# Exploring a nanobody interface with ketosteroid isomerase

The starting design was a 117-residue nanobody modelled against a ketosteroid isomerase from Mesorhizobium. Nothing was measured in a lab: all structures and effects on binding are a model's predictions.

Target sequence: MCEASPDLPELYAENTSVVHPFDPLKRPELVGREALRRHFGAMKGTPTIRLEPTNIHVHETADPEVIVAEFSYAGHVIESGEAVSYPCIFVMRVRNGEIVESRDYVDHVGSAEARGMLSDLMEKIRQKRLTSSANAG

Starting nanobody: QVQLQESGGGLVQAGGSLRLSCAASGSISDFDDIGWYRQAPGKQRELVAVISSGGANYADSVKGRFTISRDNAKNTVYLQMDSLRPEDTAVYYCNALGGYSPFRFYWGQGTQVTVSS

Predicted complex (target, then binder):
């Protein structure tokens, strides 16, 4: 979804942990339901894209608490009608009906491209690499 | 929708000081980072200073002369620019990063800083 739903953080345990291992900006772990609420809801804007999960395949693992969900976010750019799709894999630990840990493998580049933010993303990656090199040197 | 509003730009003589402000319409503690970039005519936009949970980082060209700070109560980030030089002349932009999926990049409109000799 382009915007976090008010109900999305409620799927997660209060002391949950979410990481994005493919995040090109290497941002830190989201710890706790409140952190999720802030990152998904506090920065609302007018929706420019309409997406929903599609082609969902859920795989059980040898650990009964751990599942792997494969799916795509798919839909369209609202103004142009242009079709959009990008894949995701979430590796989640579920306990008592709540997500207590999640590793969200997202096509961050595809998402940024679909939202017209690819140039902004590339610039931020470049700036973070220059800052990291300066700090290391 | 989050908006960033810069202020404090202007004309100043070399060796002088200016303080830029970037006021956010939402809580600045919700951003992963927030800071300042600048663009001079004919040049690419470059990082000046950024503040995050890990502290402040500066471009080498401004280290020791510029200081970034924030006031969470006022939802404002400041850039104190001291010992200004003509080469600091540029449009200065506030920038913030938020969100994970999707990424959300916010840019202010820019404020002109002109340093005369």
């Amino acid at each position: 979804m382009c915007e976090a739903s008010p109900d999305l953080p409620e799927l997660y345990a209060e002391n949950t942990s979410v990481v994005h291992p493919f995040d090109p900006l290497k941002r830190p772990e989201l710890v706790g339901r409140e952190a999720l609420r802030r990152h998904f809801g506090a920065m609302k804007g007018t929706p420019t894209i309409r997406l929903e999960p599609t082609n969902i395949h859920v795989h059980e693992t040898a650990d009964p608490e751990v599942i792997v969900a494969e799916f795509s976010y798919a839909g369209h750019v609202i103004e142009s009608g242009e079709a959009v799709s990008y894949p995701c894999i979430f590796v989640m630990r579920v306990r008592n009906g709540e997500i207590v840990e999640s590793r969200d493998y997202v096509d961050h580049v595809g998402s940024a491209e679909a939202r017209g933010m690819l140039s902004d993303l590339m610039e931020k990656i470049r700036q973070k690499r220059l800052t990291s090199s300066a700090n290391a040197g | 929708q989050v908006q960033l509003q810069e202020s404090g730009g202007g004309l100043v003589q070399a060796g002088g000081s200016l303080r830029l402000s970037c006021a956010a319409s939402g809580s600045i503690s919700d951003f992963d980072d927030i800071g300042w970039y600048r663009q001079a005519p004919g040049k690419q936009r470059e990082l000046v200073a950024v503040i995050s949970s890990g502290g402040a980082n500066y471009a080498d060209s401004v280290k020791g002369r510029f200081t970034i700070s924030r006031d969470n109560a006022k939802n404002t980030v400041y850039l104190q620019m001291d010992s200004l030089r003509p080469e600091d002349t540029a449009v200065y932009y506030c920038n913030a990063l938020g969100g994970y999926s999707p990424f959300r990049f916010y840019w202010g409109q820019g404020t002109q800083v002109t340093v005369s000799s």

Residues are numbered sequentially along each chain, without an antibody numbering scheme. The nanobody made most of its contacts through CDR3, its third binding loop, which reached the target's His20, Arg27, Met43 and the helical stretch from Arg115 to Lys124. In CDR1, Asp32 and Asp33 formed salt bridges with target Arg27 and Lys124, respectively, while framework residues Tyr37 and Leu47 rested against target Gln127. Each trial changed the best nanobody so far, called the baseline.

Trial 1. Arginine went in place of Tyr100, and tyrosine in place of Ser101. Tyr100 had lain against target His20, Arg27, Leu30 and His39, while Ser101 only grazed target Met1 and Val106. The variant outperformed the start in silico and became the baseline. Arg100 kept much the same neighbours, despite sharing a charge with target Arg27, and Tyr101 reached target Tyr73, Val106, Asp107, His108 and Ser111. Filling space that serine had left empty probably helped, though the changes were not tested separately.

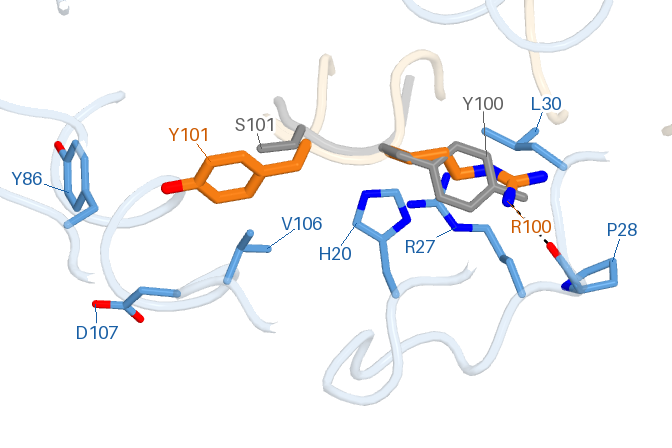
Arginine in place of Tyr100 and tyrosine in place of Ser101, with old side chains gray, new ones orange, and target residues including His20, Arg27 and Val106 blue. In every panel, a dashed line is a polar contact in that particular model; some don't hold up in repeat predictions, and the text doesn't count them.

Trial 2. Proline replaced Ser27, which had no lasting contact with the target, and valine replaced Pro102, which leaned on target Arg115. This pair scored above the baseline and was carried forward. Pro27 also made no stable contact, and Val102 still met Arg115. Elsewhere, the nanobody's Arg45 gained a salt bridge to target Glu123, while its Asp30 lost one to target Arg38. Proline restricts the backbone, so the benefit may have come from altered loop shapes.

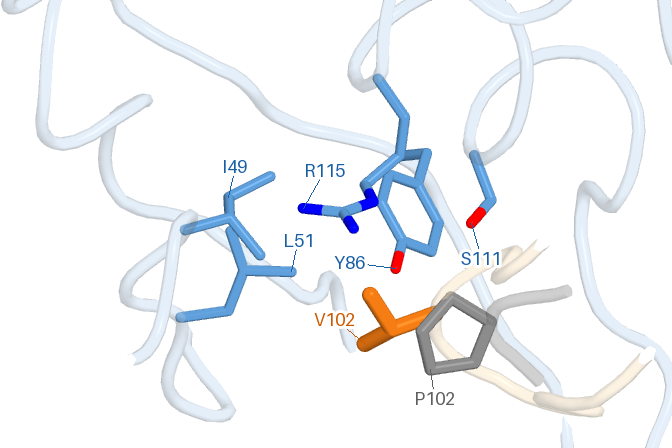
Valine in place of Pro102, shown with target Tyr86, Ser111 and Arg115.

Trial 3. Leucine was tried in place of Tyr101, whose ring now sat among target His20, Tyr73, Phe90, Asp104 and Val106 and hydrogen-bonded to His20 and Asp104. The result was inferior by the score. Leu101 still touched target Tyr73 and Val106 but lost the other side-chain contacts. This pocket appears to reward both parts of tyrosine: a broad ring for its nonpolar walls and a hydroxyl for its polar groups.

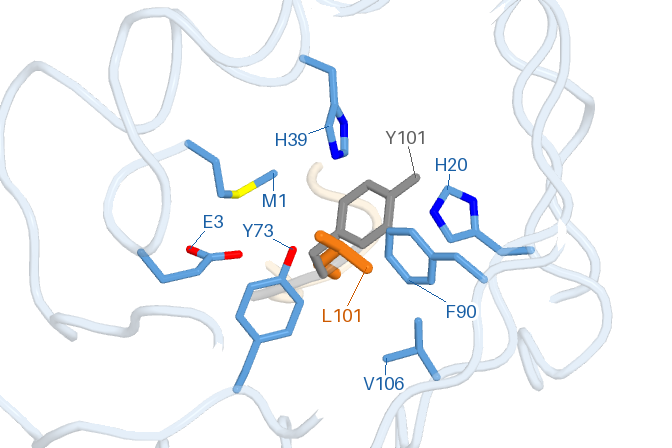
Leucine in place of Tyr101, with target His20, Tyr73, Phe90 and Val106.

Trial 4. The changes were arginine in place of Asp30, which touched target Arg38, and serine in place of Arg104, which lay on target Met43 near Arg115. The variant scored far below the baseline, and the model could not place it reliably on the target. Repulsion between the new Arg30 and target Arg38 is one possible cause, and lost cover for target Met43 is another.

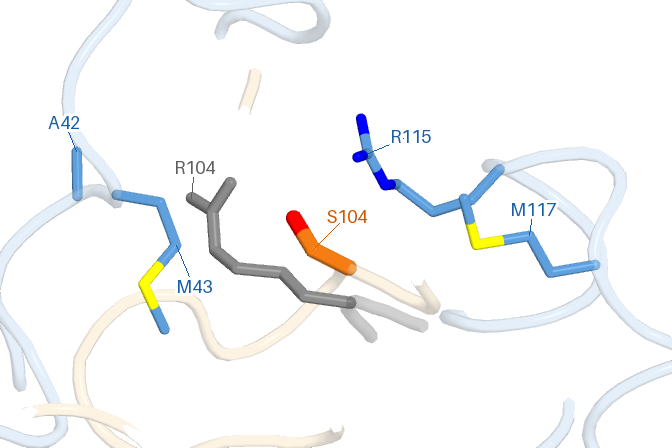
Serine in place of Arg104, overlaid on the baseline pose with target Met43 and Arg115.

Trial 5. Asparagine took the place of Asp33, the salt-bridge partner of target Lys124, and leucine that of Gly98, which only brushed target Arg27 and His39. Together they were expected to reduce affinity greatly. No dependable bound structure emerged, so any explanation is tentative. Asparagine removes the charge that complemented the lysine, and leucine adds bulk where the loop may need glycine's compactness.

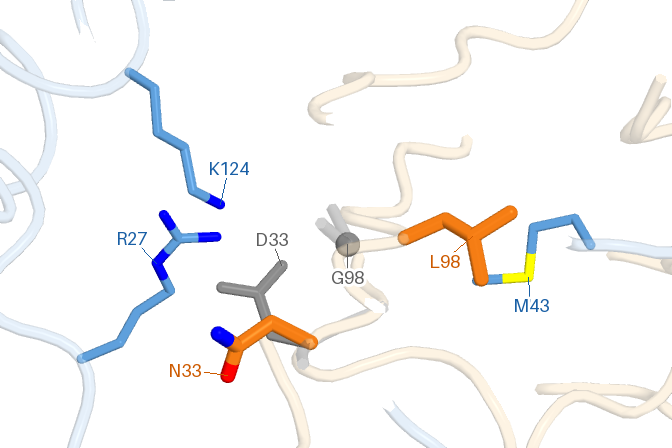
Asparagine in place of Asp33 and leucine in place of Gly98, overlaid on the baseline pose with target Arg27, Met43 and Lys124.

Trial 6. Serine returned in place of Pro27, and tyrosine in place of Arg100. The proline had no regular partner, whereas the arginine's side chain hydrogen-bonded to target His20 and the backbone of target Pro28. This design underperformed in silico. Tyr100 lay against the same residues as the arginine but made neither bond. That suggests polar contacts matter here, although removing the proline may also have contributed.

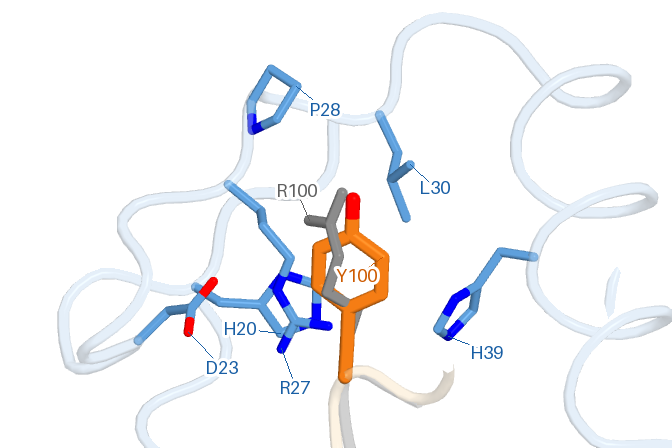
Tyrosine in place of Arg100, among target His20, Arg27, Pro28 and His39.

Trial 7. Arginine was put in place of Tyr106, which made only glancing contact with target Met43. By the score, the variant was far inferior, and its position on the target was uncertain. So slight a contact does not explain so large an effect. The tyrosine may support the base of CDR3 within the nanobody itself.

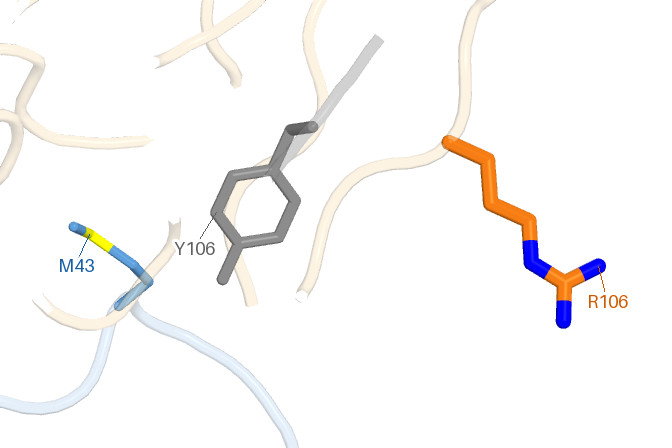
Arginine in place of Tyr106, overlaid on the baseline pose beside target Met43.

Trial 8. Tyrosine replaced Arg100 while alanine replaced Tyr101. Both old residues had hydrogen-bonded to target His20, and Tyr101 had filled the pocket around target Tyr73 and Phe90. The combination scored below the baseline. Tyr100 made plenty of contact around target Arg27 and Pro28, but Ala101 reached only target His20. An emptied pocket is a likely cost, in line with the leucine result in trial 3.

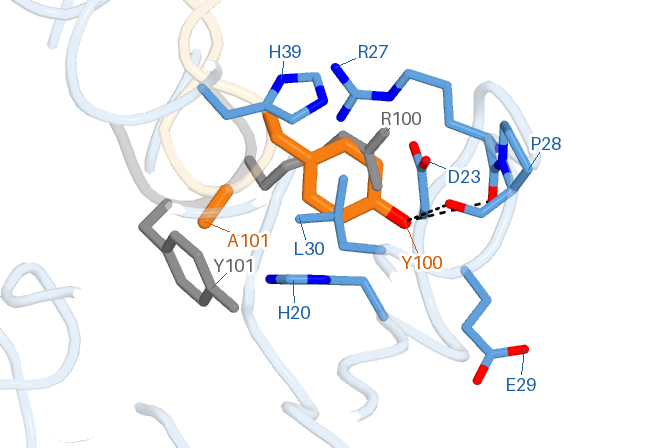
Tyrosine in place of Arg100 and alanine in place of Tyr101, with target His20, Arg27, Pro28 and Leu30.

Trial 9. Phenylalanine went in place of Arg104, which rested on target Met43 close to the positive charge of target Arg115. The design scored about level with the baseline and was not adopted. Phe104 kept the Met43 contact and added target Met1 and Cys2, while the nanobody's Arg100 and Tyr101 lost their hydrogen bonds to target His20. Gains and losses may have cancelled, or either large side chain may cover the methionine adequately.

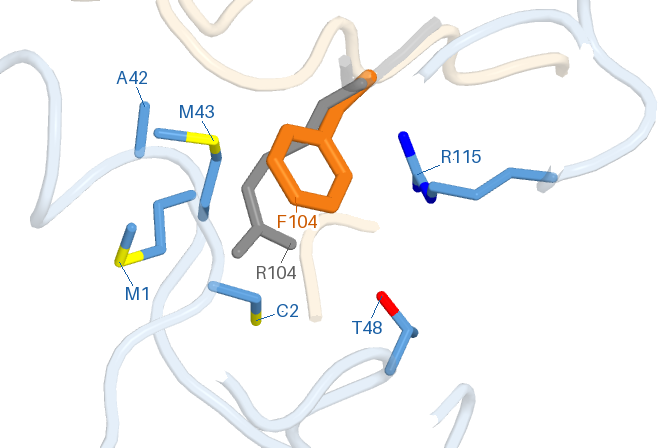
Phenylalanine in place of Arg104, with target Met1, Cys2, Met43 and Arg115.

Trial 10. The sole change was glycine in place of Asp30, which lay against target Arg38. It was expected to enhance affinity, and it joined the baseline. Gly30 formed a backbone hydrogen bond to target His39, and the nanobody's Gln1, Pro27 and Phe31 gained contacts with target Thr48, Gly41 and Ala42, respectively. Some hydrogen bonds elsewhere were lost. Shedding the side chain probably let CDR1 settle more closely against this target helix.

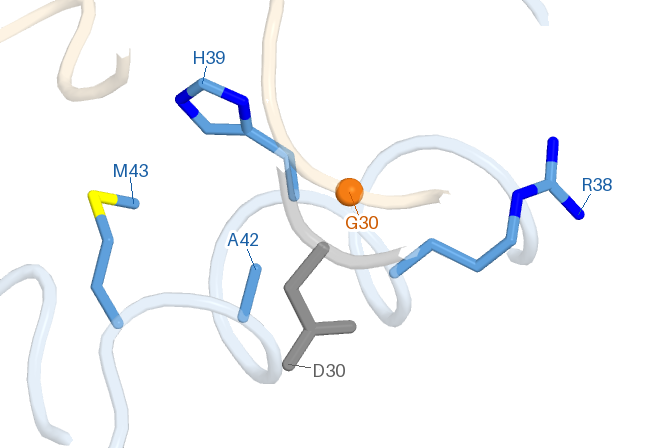
Glycine in place of Asp30, beside target Arg38, His39, Ala42 and Met43.

Trial 11. Valine replaced Pro27, now touching target Gly41, and arginine replaced Gly99, whose backbone hydrogen-bonded to target Arg27. The variant underperformed by a wide margin in silico, with no trustworthy bound arrangement. A bulky positive residue at 99 could crowd and repel the target's arginine, but its effect cannot be separated from the loss of proline.

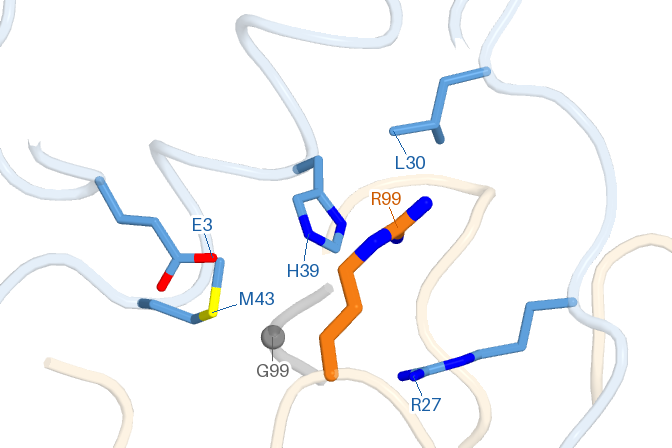
Arginine in place of Gly99, overlaid on the baseline pose with target Arg27, Leu30 and His39.

Trial 12. Aspartate came back in place of Gly30, along with phenylalanine in place of Arg100. The glycine's backbone had bonded to target His39, and the arginine's side chain to target His20 and Pro28. This design fell far below the baseline by the score. Asp30 touched target Ala42 without the His39 bond, and the nanobody's Gln1 lost its hold on target Thr46 and Thr48. Phe100 occupied the arginine's site, but its ring could not supply the same hydrogen bonds. Disturbing both regions at once may explain the size of the drop.

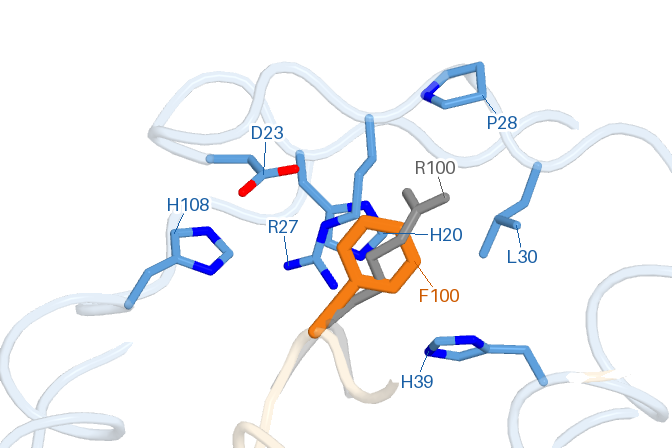
Phenylalanine in place of Arg100, with target His20, Asp23, Arg27 and His39.

Trial 13. Tyrosine went in place of Arg104, and glutamate in place of Phe105. Arg104 had covered target Met43 and by now paired with target Glu3, while Phe105 lay across target Asp120 and Lys124. The changes were expected to reduce affinity. Tyr104 touched target Met43 and Arg115 but lost the salt bridge. Glu105 paired with target Lys124, yet sat near the negative Asp120, and the nanobody's Asp33 switched from that lysine to target Lys128. The new acid may have displaced an existing partner while adding repulsion.

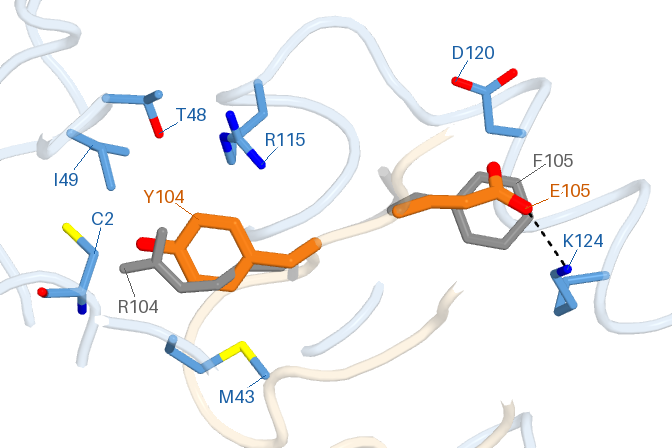
Tyrosine in place of Arg104 and glutamate in place of Phe105, with target Met43, Arg115, Asp120 and Lys124.

Trial 14. Tyrosine replaced Ser53, which skimmed target Pro28, and glutamine replaced Arg100, which nestled among target His20, Arg27, Leu30 and His39. The pair proved far inferior by the score. Tyr53 made fuller contact with target Pro28, but Gln100 managed only a contact with target Leu30 and a backbone bond to His20. The neighbouring Tyr101 also lost hydrogen bonds to target His20 and Tyr86, which suggests that the tip of CDR3 was less well seated.

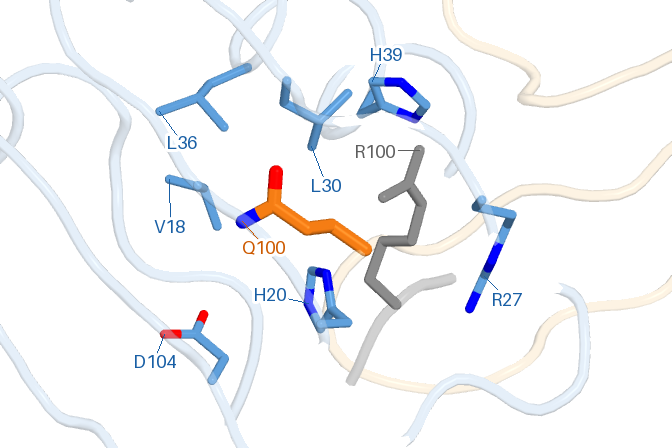
Glutamine in place of Arg100, with target His20, Arg27, Leu30 and His39.

Trial 15. Threonine took the place of Ser29, at the fringe of target Arg38, and leucine that of Phe105, on target Asp120 and Lys124. The variant was superior by the score, so both changes were kept. Each new residue had the same partners as before. Elsewhere, the nanobody's Phe31 regained target Met43 and its Asn95 hydrogen-bonded to target Lys124, while its Pro27 left target Gly41. The smaller leucine may have eased the fit around the lysine, but the contacts do not show which change mattered.

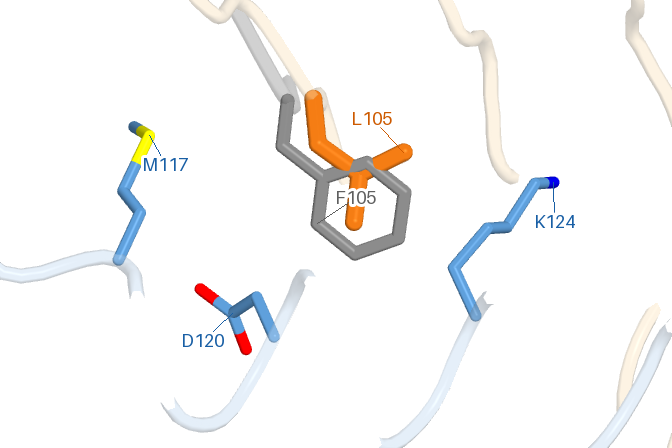
Leucine in place of Phe105, with target Met117, Asp120 and Lys124.

Trial 16. Glutamate was tried in place of Arg100, with isoleucine in place of Tyr101. The old pair had hydrogen-bonded to target His20, Pro28 and Asp104, among others, and the tyrosine ring now also touched target Phe40. In silico, the variant greatly underperformed. Glu100 lay against target His20 and Arg27 and bonded to His39, while Ile101 met only target Tyr73 and Val106. An acid beside the target's arginine looks attractive, but any benefit was apparently outweighed by the contacts lost at both positions.

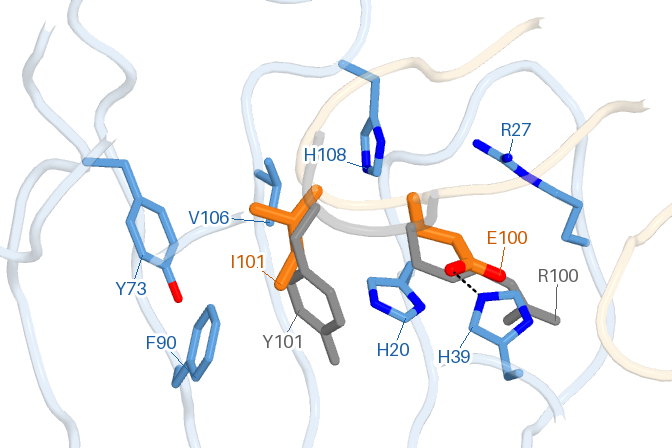
Glutamate in place of Arg100 and isoleucine in place of Tyr101, with target His20, Arg27, Tyr73 and Val106.

Trial 17. Phenylalanine replaced Arg100, the partner of target His20 and Pro28, and leucine replaced Arg104, the partner of target Glu3 and Met43. The design scored below the baseline. Both new side chains preserved the packing, and Phe100 also leaned on target His108, but the arginines' side-chain hydrogen bonds and salt bridge were gone. Nonpolar contact alone seems to have been an incomplete substitute.

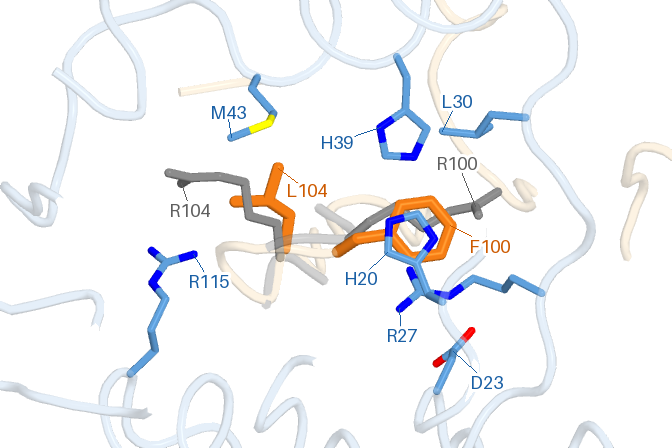
Phenylalanine in place of Arg100 and leucine in place of Arg104, with target His20, Arg27, His39 and Met43.

Trial 18. Threonine went in place of Ser53, which lightly touched target Pro28. The score was essentially unchanged, and the baseline kept its serine. Thr53 made equally faint contact, so its extra methyl group probably had little to engage.

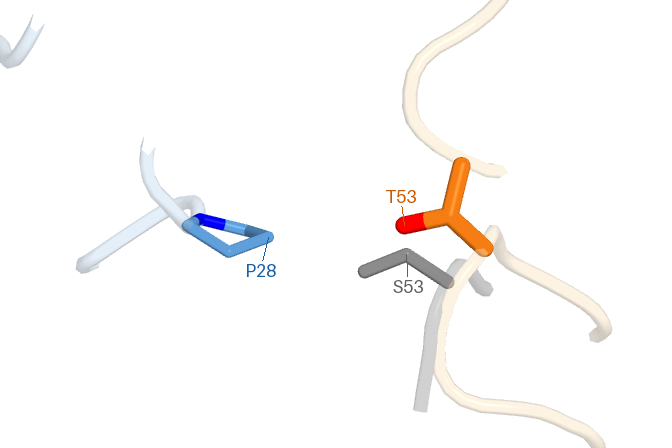
Threonine in place of Ser53, beside target Pro28.

The best design overall came from trial 15. It scored far above the start, and its interface was predicted with confidence. It carried Pro27, Thr29 and Gly30 in CDR1, and Arg100, Tyr101, Val102 and Leu105 in CDR3.

Final nanobody: QVQLQESGGGLVQAGGSLRLSCAASGPITGFDDIGWYRQAPGKQRELVAVISSGGANYADSVKGRFTISRDNAKNTVYLQMDSLRPEDTAVYYCNALGGRYVFRLYWGQGTQVTVSS

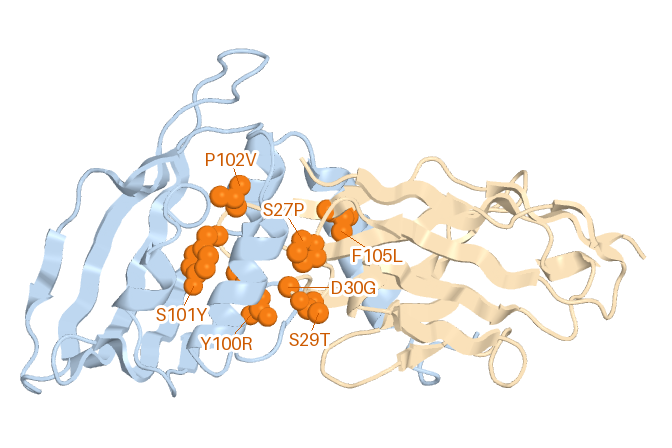
The final complex, with the target pale blue, the nanobody pale orange, and side chains that differ from the start as orange spheres.

Against this target, the predictions favor a binder anchored by the tip of CDR3. At 101 they prefer tyrosine, with its ring among target Phe40, Tyr73, Phe90 and Val106 and its hydroxyl bonded to target His20 and Asp104. At 100 they lean toward arginine, which packs along its length and bonds to target His20 and Pro28 despite the nearby positive charge. Every design that replaced it scored lower, though each also carried another change.

Around that anchor, the predictions favor glycine at 30, against the target helix bearing His39. Position 104 accepted either arginine or phenylalanine over target Met43. The best design also placed nonpolar Val102, Phe103 and Leu105 along the target's helical surface from Ser111 to Lys124, and kept Asp32 and Asp33 opposite target Arg27 and Lys124.

The clearest changes to avoid, each tested alone, are leucine at nanobody position 101 and arginine at 106, even though the tyrosine at 106 hardly met the target. Paired changes also argue, less firmly, against bulk at Gly98 or Gly99, arginine at 30, serine at 104, an acid at 105 and removing the charge at 33.